# Nanobody designs against a HicB-like antitoxin domain protein

The target is the HicB-like antitoxin of toxin-antitoxin system domain-containing protein from Candidatus Nomurabacteria. The binder is a nanobody. Residues are numbered sequentially along each chain.

Target sequence: MSKKHSKINQIFTVVFRGEPEGGFTVYAPELPGCISYGKTLKKAQSMIREAIAGYLEVYESQGKKSISTPDSFISTIDISRKEYA

Starting nanobody: QVQLVESGGGSVQAGGSLRLSCAASGTTSSIKGYGWFRQAPGKEREGVAALFVPRGITYYADSVKGRFTVSLDNAKNTVYLQMNSLKPEDTALYYCAATTRGYLLFGPELFYDYWGQGTQVTVSA

Predicted starting complex, target first:
């Protein structure tokens, strides 16, 4: 019987939004309501990592499956002014 | 070191509105996020709305989106839940909760360290 793979990591999409006043708001679309902020990009990355870890910790402590949503991805769409102006 | 006191609950007919208040006291400068939760009779407590203090970012349960609005008056350390177009299904004991972590999670009760005693909202048909 093969060994259980204990090194499988969970991967989450995160979205960074630069703020007009500076800093970055960061959220994880796969985890509803998981939001952080950092004054620098590095700090924002650290904070969203901590938020995601906290999310998973609470779900595991409640005996729930952590993720059941479909996979997500990020894309871009080009819109001309003729489509809305 | 943080105390939360809800108020503004009451009885209203379906289609009506109520505004709940949650006054925070103690070391309120450490609060980074607020959550509103509710518990209907015989049901598990559920997240309703949340507000991340650093940017005023809000999140709502799908069942209340478009009807409820959370806001914060930083000068008064008071968070509000404006509830419009109320339905009988909104009948519950509503709780205010707070976190001092540098991020916000919507939904999980264990994330929030501070809780009020709740205020009753009753919506009659």

The structures are predicted and a computational model scores their interfaces, so every contact and every change in binding below is computed, not measured.

## Trial 1: Tyr59→Phe with Tyr103→Asp

This trial changes two binder tyrosines together, one in CDR2 and one in CDR3. The pair is predicted to weaken binding, so the starting design remains the parent. In the parent, Tyr59 lies against target Pro32 and Gly33, while Tyr103 rests on target Ser36, Glu50 and Ala51. Neither replacement side chain is placed reliably by the model. Asp103 would bring a negative charge close to target Glu50, which may be part of the problem, but the trial cannot divide the blame between the two substitutions.

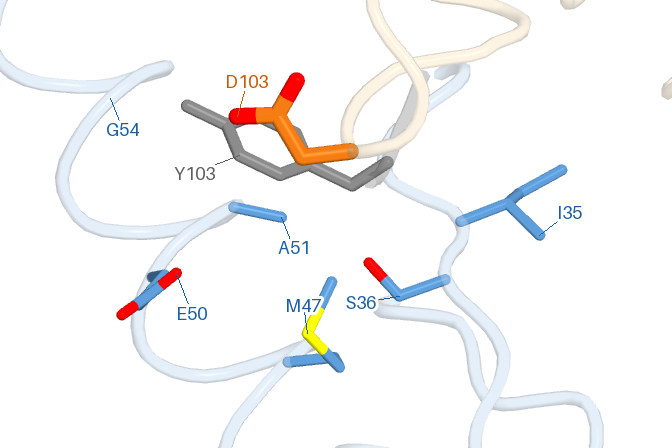
Close-up of Tyr103→Asp near target Ser36, Glu50 and Ala51, with the old side chain in gray, the new one in orange and the target's residues in blue. In every panel, a dashed line is a polar contact in that particular model; the text goes by what most predictions agree on, which may be fewer bonds.

## Trial 2: Tyr59→Ile

Here the CDR2 residue Tyr59 changes alone, from an aromatic ring with a hydroxyl to a branched aliphatic chain. Predicted binding stays about level with the parent, which is kept. Tyr59 touches target Pro32 and Gly33; Ile59 still packs against Gly33 but no longer shows the contact with Pro32. A plausible reading is that a greasy side chain of moderate size is enough here, and that the tyrosine hydroxyl adds little.

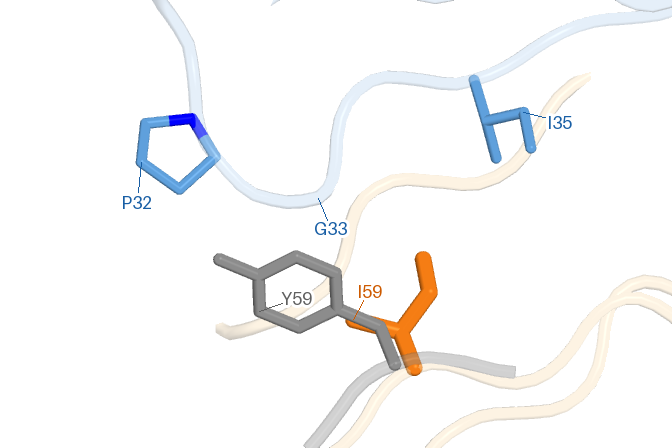
Close-up of Tyr59→Ile beside target Pro32, Gly33 and Ile35.

## Trial 3: Pro54→Val

Pro54 sits in CDR2, and this substitution swaps its ring for a small branched side chain. The model sees practically no difference in binding, and the parent is unchanged. Pro54 leans on target Tyr37, and Val54 does the same. Both residues are compact and nonpolar, which probably explains why one stands in for the other so easily against the tyrosine.

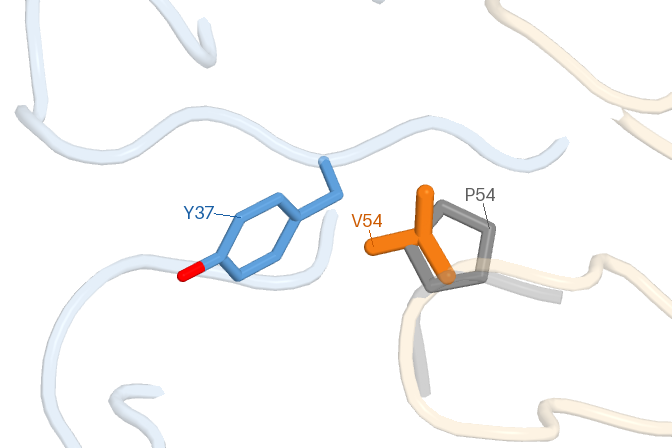
Close-up of Pro54→Val against target Tyr37.

## Trial 4: Phe52→Arg with Gly102→Ser

This trial joins a CDR2 substitution, Phe52→Arg, to a CDR3 substitution, Gly102→Ser. Together they are predicted to weaken binding, and the parent stays in place. Phe52 packs on target Ile35, Ser36 and Tyr37. Gly102 makes only marginal contact with Ser36, Tyr37 and Met47. The model settles on no dependable position for either new side chain. Putting a charged arginine where a hydrophobic ring had been is a likely cost, though the serine may contribute too and was not tested separately.

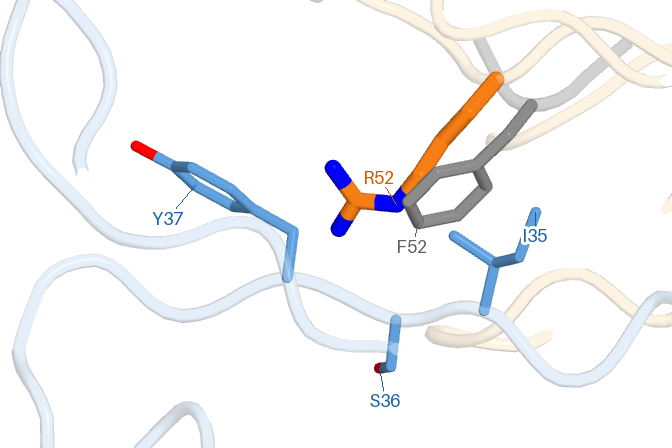
Close-up of Phe52→Arg near target Ile35, Ser36 and Tyr37.

## Trial 5: Tyr103→Glu

Tyr103, in CDR3, is replaced by glutamate with nothing else altered. The substitution is predicted to weaken binding, so the parent carries on. The tyrosine lies across target Ser36, Glu50 and Ala51, whereas the position of Glu103 is too uncertain to assign it any contacts. Since the target already presents Glu50 at this spot, a second negative charge is probably unwelcome. The aromatic surface of the tyrosine is also gone.

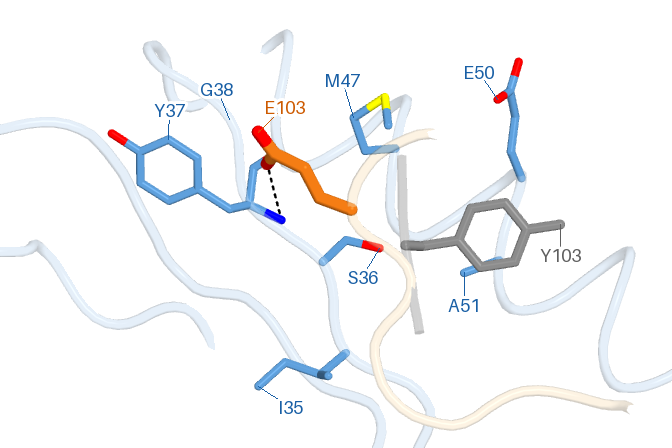
Close-up of Tyr103→Glu near target Ser36, Met47, Glu50 and Ala51.

## Trial 6: Phe52→Trp

This substitution keeps an aromatic residue at CDR2 position 52 but makes it larger. Even so, it is predicted to weaken binding, and the parent is retained. Phe52 packs on target Ile35, Ser36 and Tyr37; the model cannot say with any assurance where Trp52 goes. Aromatic character alone therefore does not satisfy this position. The extra bulk of tryptophan may be more than the space beside these residues allows.

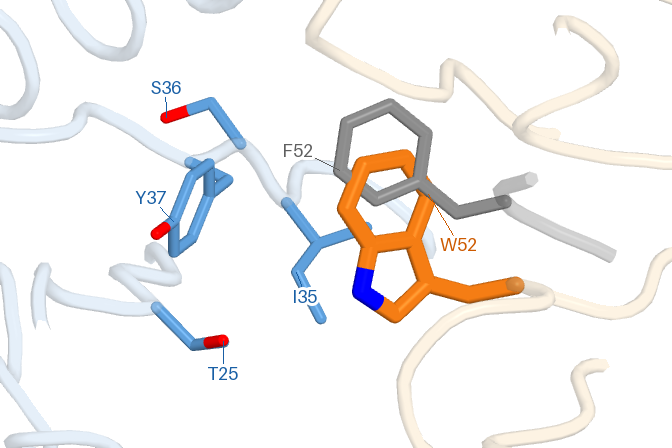
Close-up of Phe52→Trp near target Thr25, Ile35, Ser36 and Tyr37.

## Trial 7: Tyr59→Asn

At CDR2 position 59, asparagine now takes the place of tyrosine. It is predicted to weaken binding, and the parent does not change. Tyr59 covers target Pro32 and Gly33, but no reliable placement emerges for Asn59. Isoleucine held its own at this position in trial 2, so losing the ring is not enough to explain the drop. The more likely cause is that asparagine is polar and offers little hydrophobic surface.

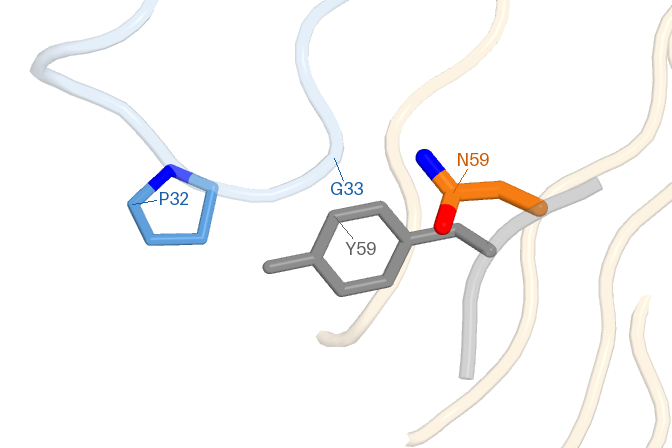
Close-up of Tyr59→Asn near target Pro32 and Gly33.

## Trial 8: Leu104→Lys

Leu104 lies in CDR3, and this trial gives it a long, positively charged side chain. The result is a predicted weakening of binding, leaving the parent as it was. In the parent, the backbone of Leu104 hydrogen-bonds with the backbone of target Ile35. Lysine also has a backbone that could make such a bond, but the model's placement of Lys104 is too unsure to show whether it survives. One possible reason for the loss is the charge, which suits a site next to isoleucine poorly.

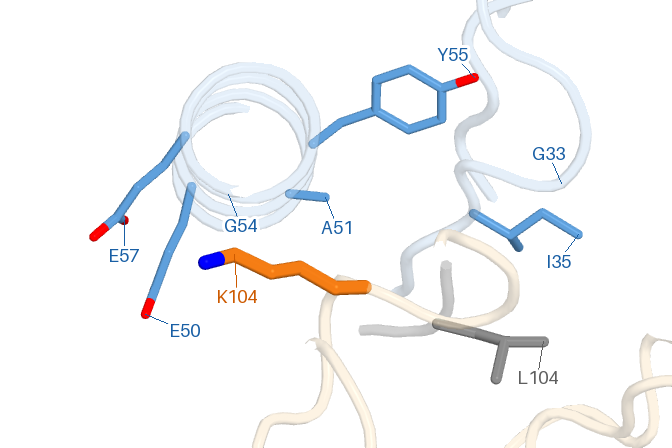
Close-up of Leu104→Lys, with the variant laid onto the earlier design's pose, near target Ile35, Glu50, Tyr55 and Glu57.

## Trial 9: Phe52→Ser

Position 52 in CDR2 is tested again, this time with a small polar residue. Serine is predicted to weaken binding, and the parent is kept. The contacts at stake are those of Phe52 with target Ile35, Ser36 and Tyr37, and no trustworthy position is found for Ser52. Serine is too short to cover the surface that phenylalanine covers. Taken with the tryptophan result, this suggests that the site favors a hydrophobic side chain close to phenylalanine in size.

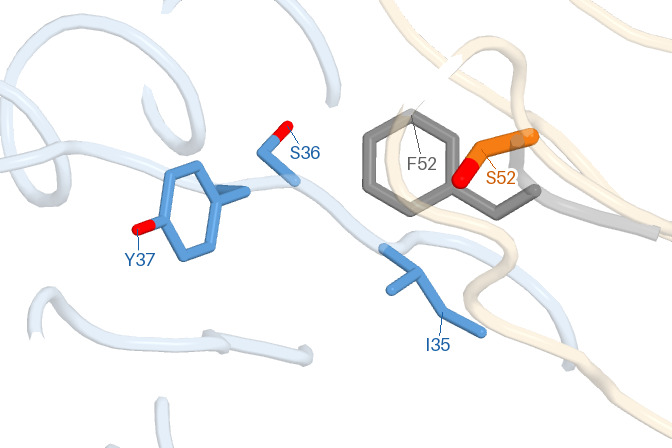
Close-up of Phe52→Ser near target Ile35, Ser36 and Tyr37.

## Trial 10: Phe106→Ile

In CDR3, Phe106 gives way to isoleucine, which is still hydrophobic but lacks the ring. Binding is predicted to weaken, and the parent stands. Phe106 does two things in the parent: its backbone pairs with that of target Gly33, and its side chain packs on the same glycine. The model gives no clear view of Ile106, so the fate of either contact is open. The flat aromatic ring may simply suit the glycine surface better than a branched chain does.

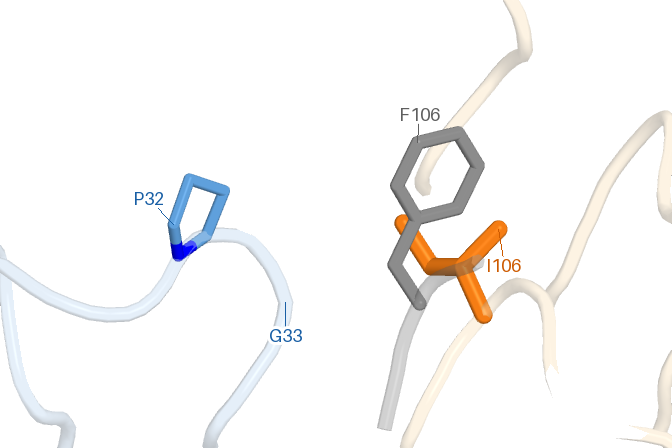
Close-up of Phe106→Ile near target Pro32 and Gly33.

## Trial 11: Thr100→Asp

Thr100 is a CDR3 residue, and the substitution turns a neutral polar side chain into a negatively charged one. It is predicted to strengthen binding, so the design with Asp100 becomes the parent. Neither Thr100 nor Asp100 holds a lasting contact with the target. The one gain listed is elsewhere, where binder Leu104 now packs on target Ile35. That contact may help, but nothing at position 100 itself explains the improvement.

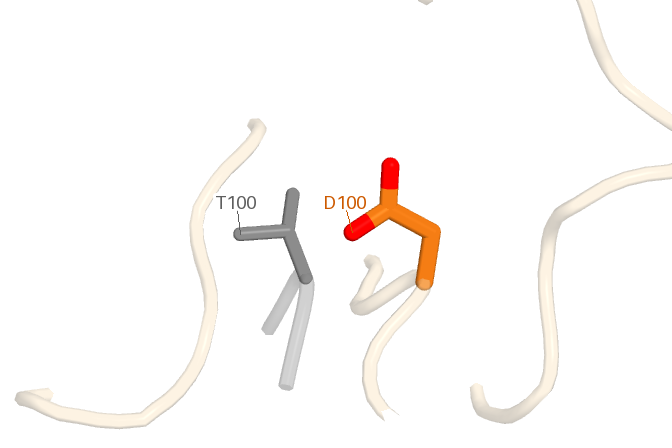
Close-up of Thr100→Asp, with no target residue close enough to be drawn.

## Trial 12: Gly102→Trp

Working from the Asp100 parent, this trial replaces the smallest residue with the largest at CDR3 position 102. The substitution is predicted to weaken binding, and the parent is unchanged. The backbone of Gly102 hydrogen-bonds with the backbone of target Tyr37. In the variant, the backbone of Trp102 bonds to target Ser36 instead. The bulk of tryptophan has probably disturbed a close backbone pairing that glycine permits.

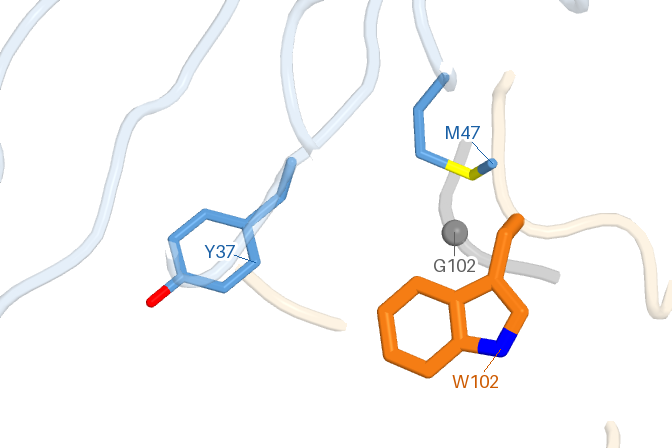
Close-up of Gly102→Trp near target Tyr37 and Met47.

## Trial 13: Tyr59→Trp

CDR2 position 59 now receives a larger aromatic residue. The model predicts weaker binding, and the parent remains. In this parent Tyr59 packs on target Gly33 and Ile35, and Trp59 keeps both contacts. What disappears is the packing of binder Leu104 on target Ile35. The added size of tryptophan may crowd the area around that isoleucine, so that a gain in surface at one residue is paid for at another.

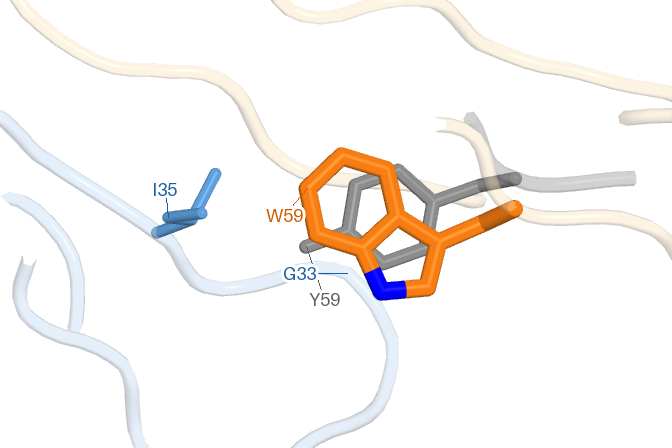
Close-up of Tyr59→Trp beside target Gly33 and Ile35.

## Trial 14: Leu105→Gly

This substitution removes the whole side chain of Leu105, in the middle of CDR3. It is predicted to weaken binding, and the parent is carried forward as before. Leu105 packs on target Cys34, Ala51, Gly54 and Tyr55, bridging a strand and a helix of the target. Gly105 is not confidently positioned, and in any case it has no side chain with which to fill that space. The loss of hydrophobic contact is the simplest explanation.

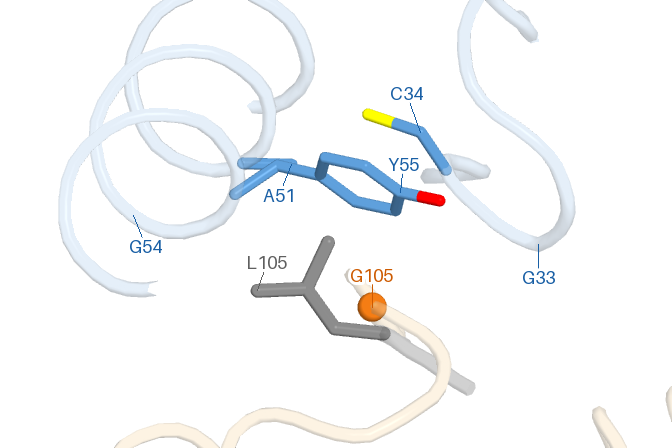
Close-up of Leu105→Gly near target Cys34, Ala51, Gly54 and Tyr55.

## Trial 15: Phe106→Ile

The substitution from trial 10 returns, now in the parent that carries Asp100. Again it is predicted to weaken binding, and again the parent is kept. Phe106 still pairs through its backbone with target Gly33 and packs on it, while Ile106 still lacks a dependable placement. The change at position 100 has not made isoleucine acceptable, which supports the idea that the aromatic ring matters here.

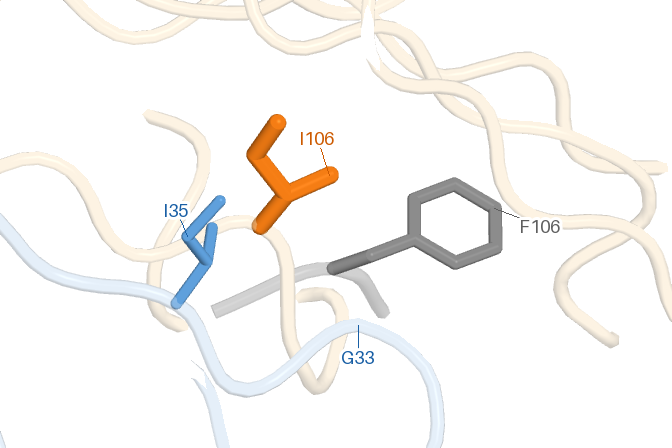
Close-up of Phe106→Ile in the Asp100 parent, near target Gly33 and Ile35.

## Trial 16: Arg55→Gly with Tyr59→Phe

Two CDR2 residues change together: Arg55 loses its side chain and Tyr59 loses its hydroxyl. The pair is predicted to strengthen binding by a large margin, and it becomes part of the new parent. Arg55 forms a salt bridge with target Glu19 but also sits close to target Arg17, which has the same charge. Gly55 only grazes Glu19 and Thr25. Phe59 keeps the packing of Tyr59 on Gly33 and Ile35. Relief from the repulsion between the arginines may outweigh the lost salt bridge, but the share owed to each substitution is unknown.

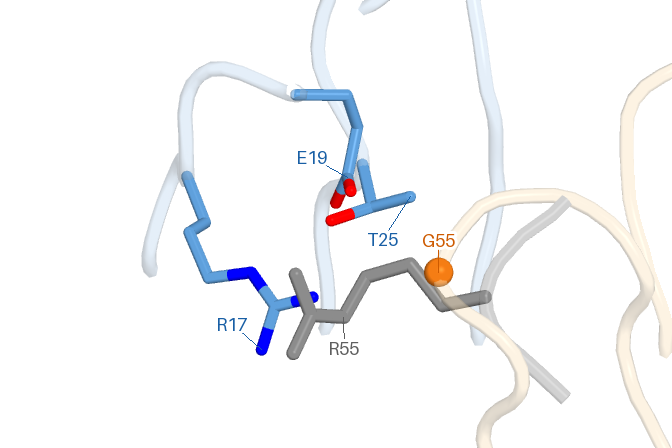
Close-up of Arg55→Gly near target Arg17, Glu19 and Thr25.

## Trial 17: Tyr103→Asn

Asparagine, polar but uncharged, is tried at CDR3 position 103. Predicted binding is about equal to the parent's, and the parent is not replaced. Tyr103 packs on target Ser36, Glu50 and Ala51. Asn103 hydrogen-bonds to Ser36 and Glu50 and packs on Met47 and Ala51. Nearby, binder Leu110 gains contact with Gly54, while Phe111 trades Gly54 for Glu50 and Ala51. New polar contacts may make up for the lost ring, and asparagine adds no negative charge beside Glu50.

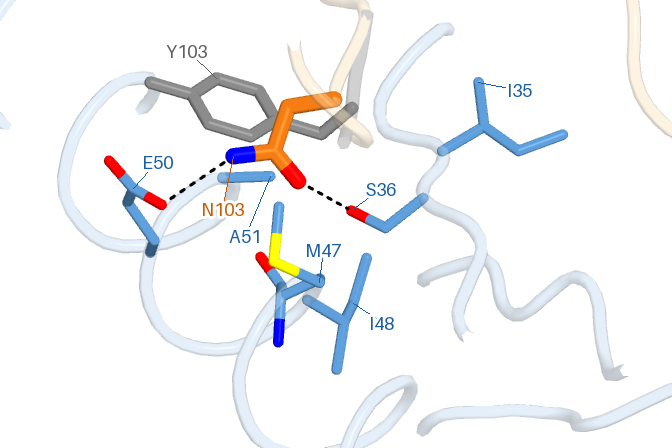
Close-up of Tyr103→Asn near target Ser36, Met47, Glu50 and Ala51.

## Trial 18: Leu110→Lys

Late in CDR3, Leu110 is exchanged for a positively charged lysine. This is predicted to strengthen binding, and the variant becomes the parent. Leu110 has no stable contact with the target in the preceding design, whereas Lys110 forms a salt bridge with target Glu57. Binder Ile57 loses its packing on target Thr25. The new pairing of opposite charges is the likely source of the gain, at a position where little had to be given up.

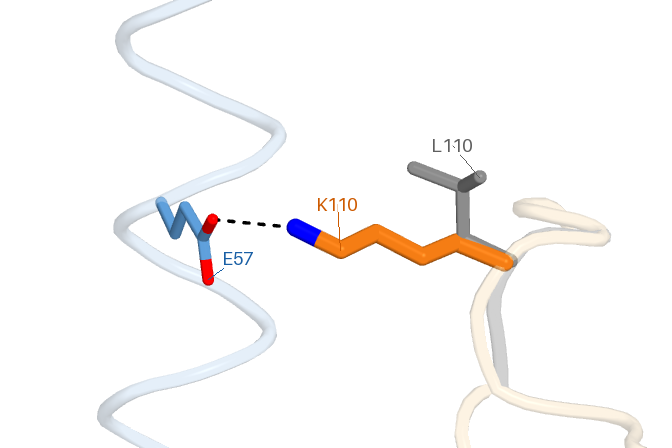
Close-up of Leu110→Lys near target Glu57.

## The final design

The last parent is the best design overall. It carries Arg55→Gly, Tyr59→Phe, Thr100→Asp and Leu110→Lys, and is predicted to bind far more strongly than the starting nanobody.

Final nanobody: QVQLVESGGGSVQAGGSLRLSCAASGTTSSIKGYGWFRQAPGKEREGVAALFVPGGITFYADSVKGRFTVSLDNAKNTVYLQMNSLKPEDTALYYCAATDRGYLLFGPEKFYDYWGQGTQVTVSA

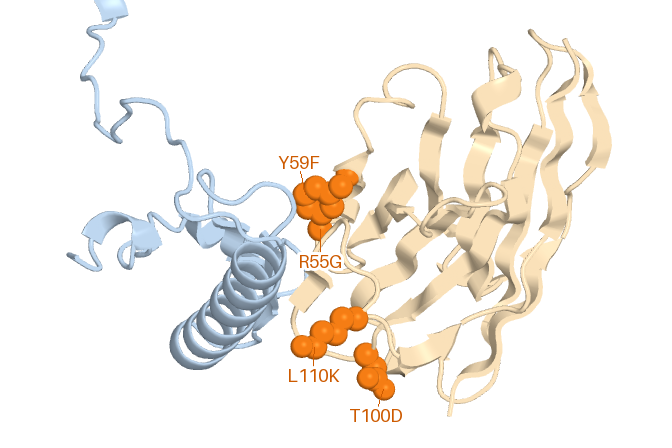
The whole final complex, with the target in pale blue, the binder in pale orange and the side chains that differ from the start as orange spheres.

## What this target wants from a binder

The predictions favor a hydrophobic core with charge kept to the places that can use it. Binder position 52 wants phenylalanine, facing target Ile35, Ser36 and Tyr37: tryptophan and serine both fall short, as does arginine in a paired trial. Position 59 accepts tyrosine or isoleucine, and phenylalanine fits within the best design, but asparagine and tryptophan are disfavored. At position 54, proline and valine serve equally well against Tyr37.

In CDR3, leucine at 105 fills the space between target Cys34 and the helix residues Ala51, Gly54 and Tyr55, and should not be stripped away. Phenylalanine at 106 is preferred over isoleucine beside Gly33. Leucine is preferred over lysine at 104, and glycine over tryptophan at 102, where the backbone runs close to the target strand.

Charge depends on its neighbors. Near Glu50, position 103 tolerates tyrosine or asparagine, but glutamate is unfavorable, and aspartate fares badly in a paired trial. Lysine at 110 finds a partner in Glu57. Arginine at 55 faces both Glu19 and Arg17, and replacing it with glycine belongs to the most helpful pair, though its own share is unresolved. Aspartate at 100 is favored for reasons the contacts do not reveal.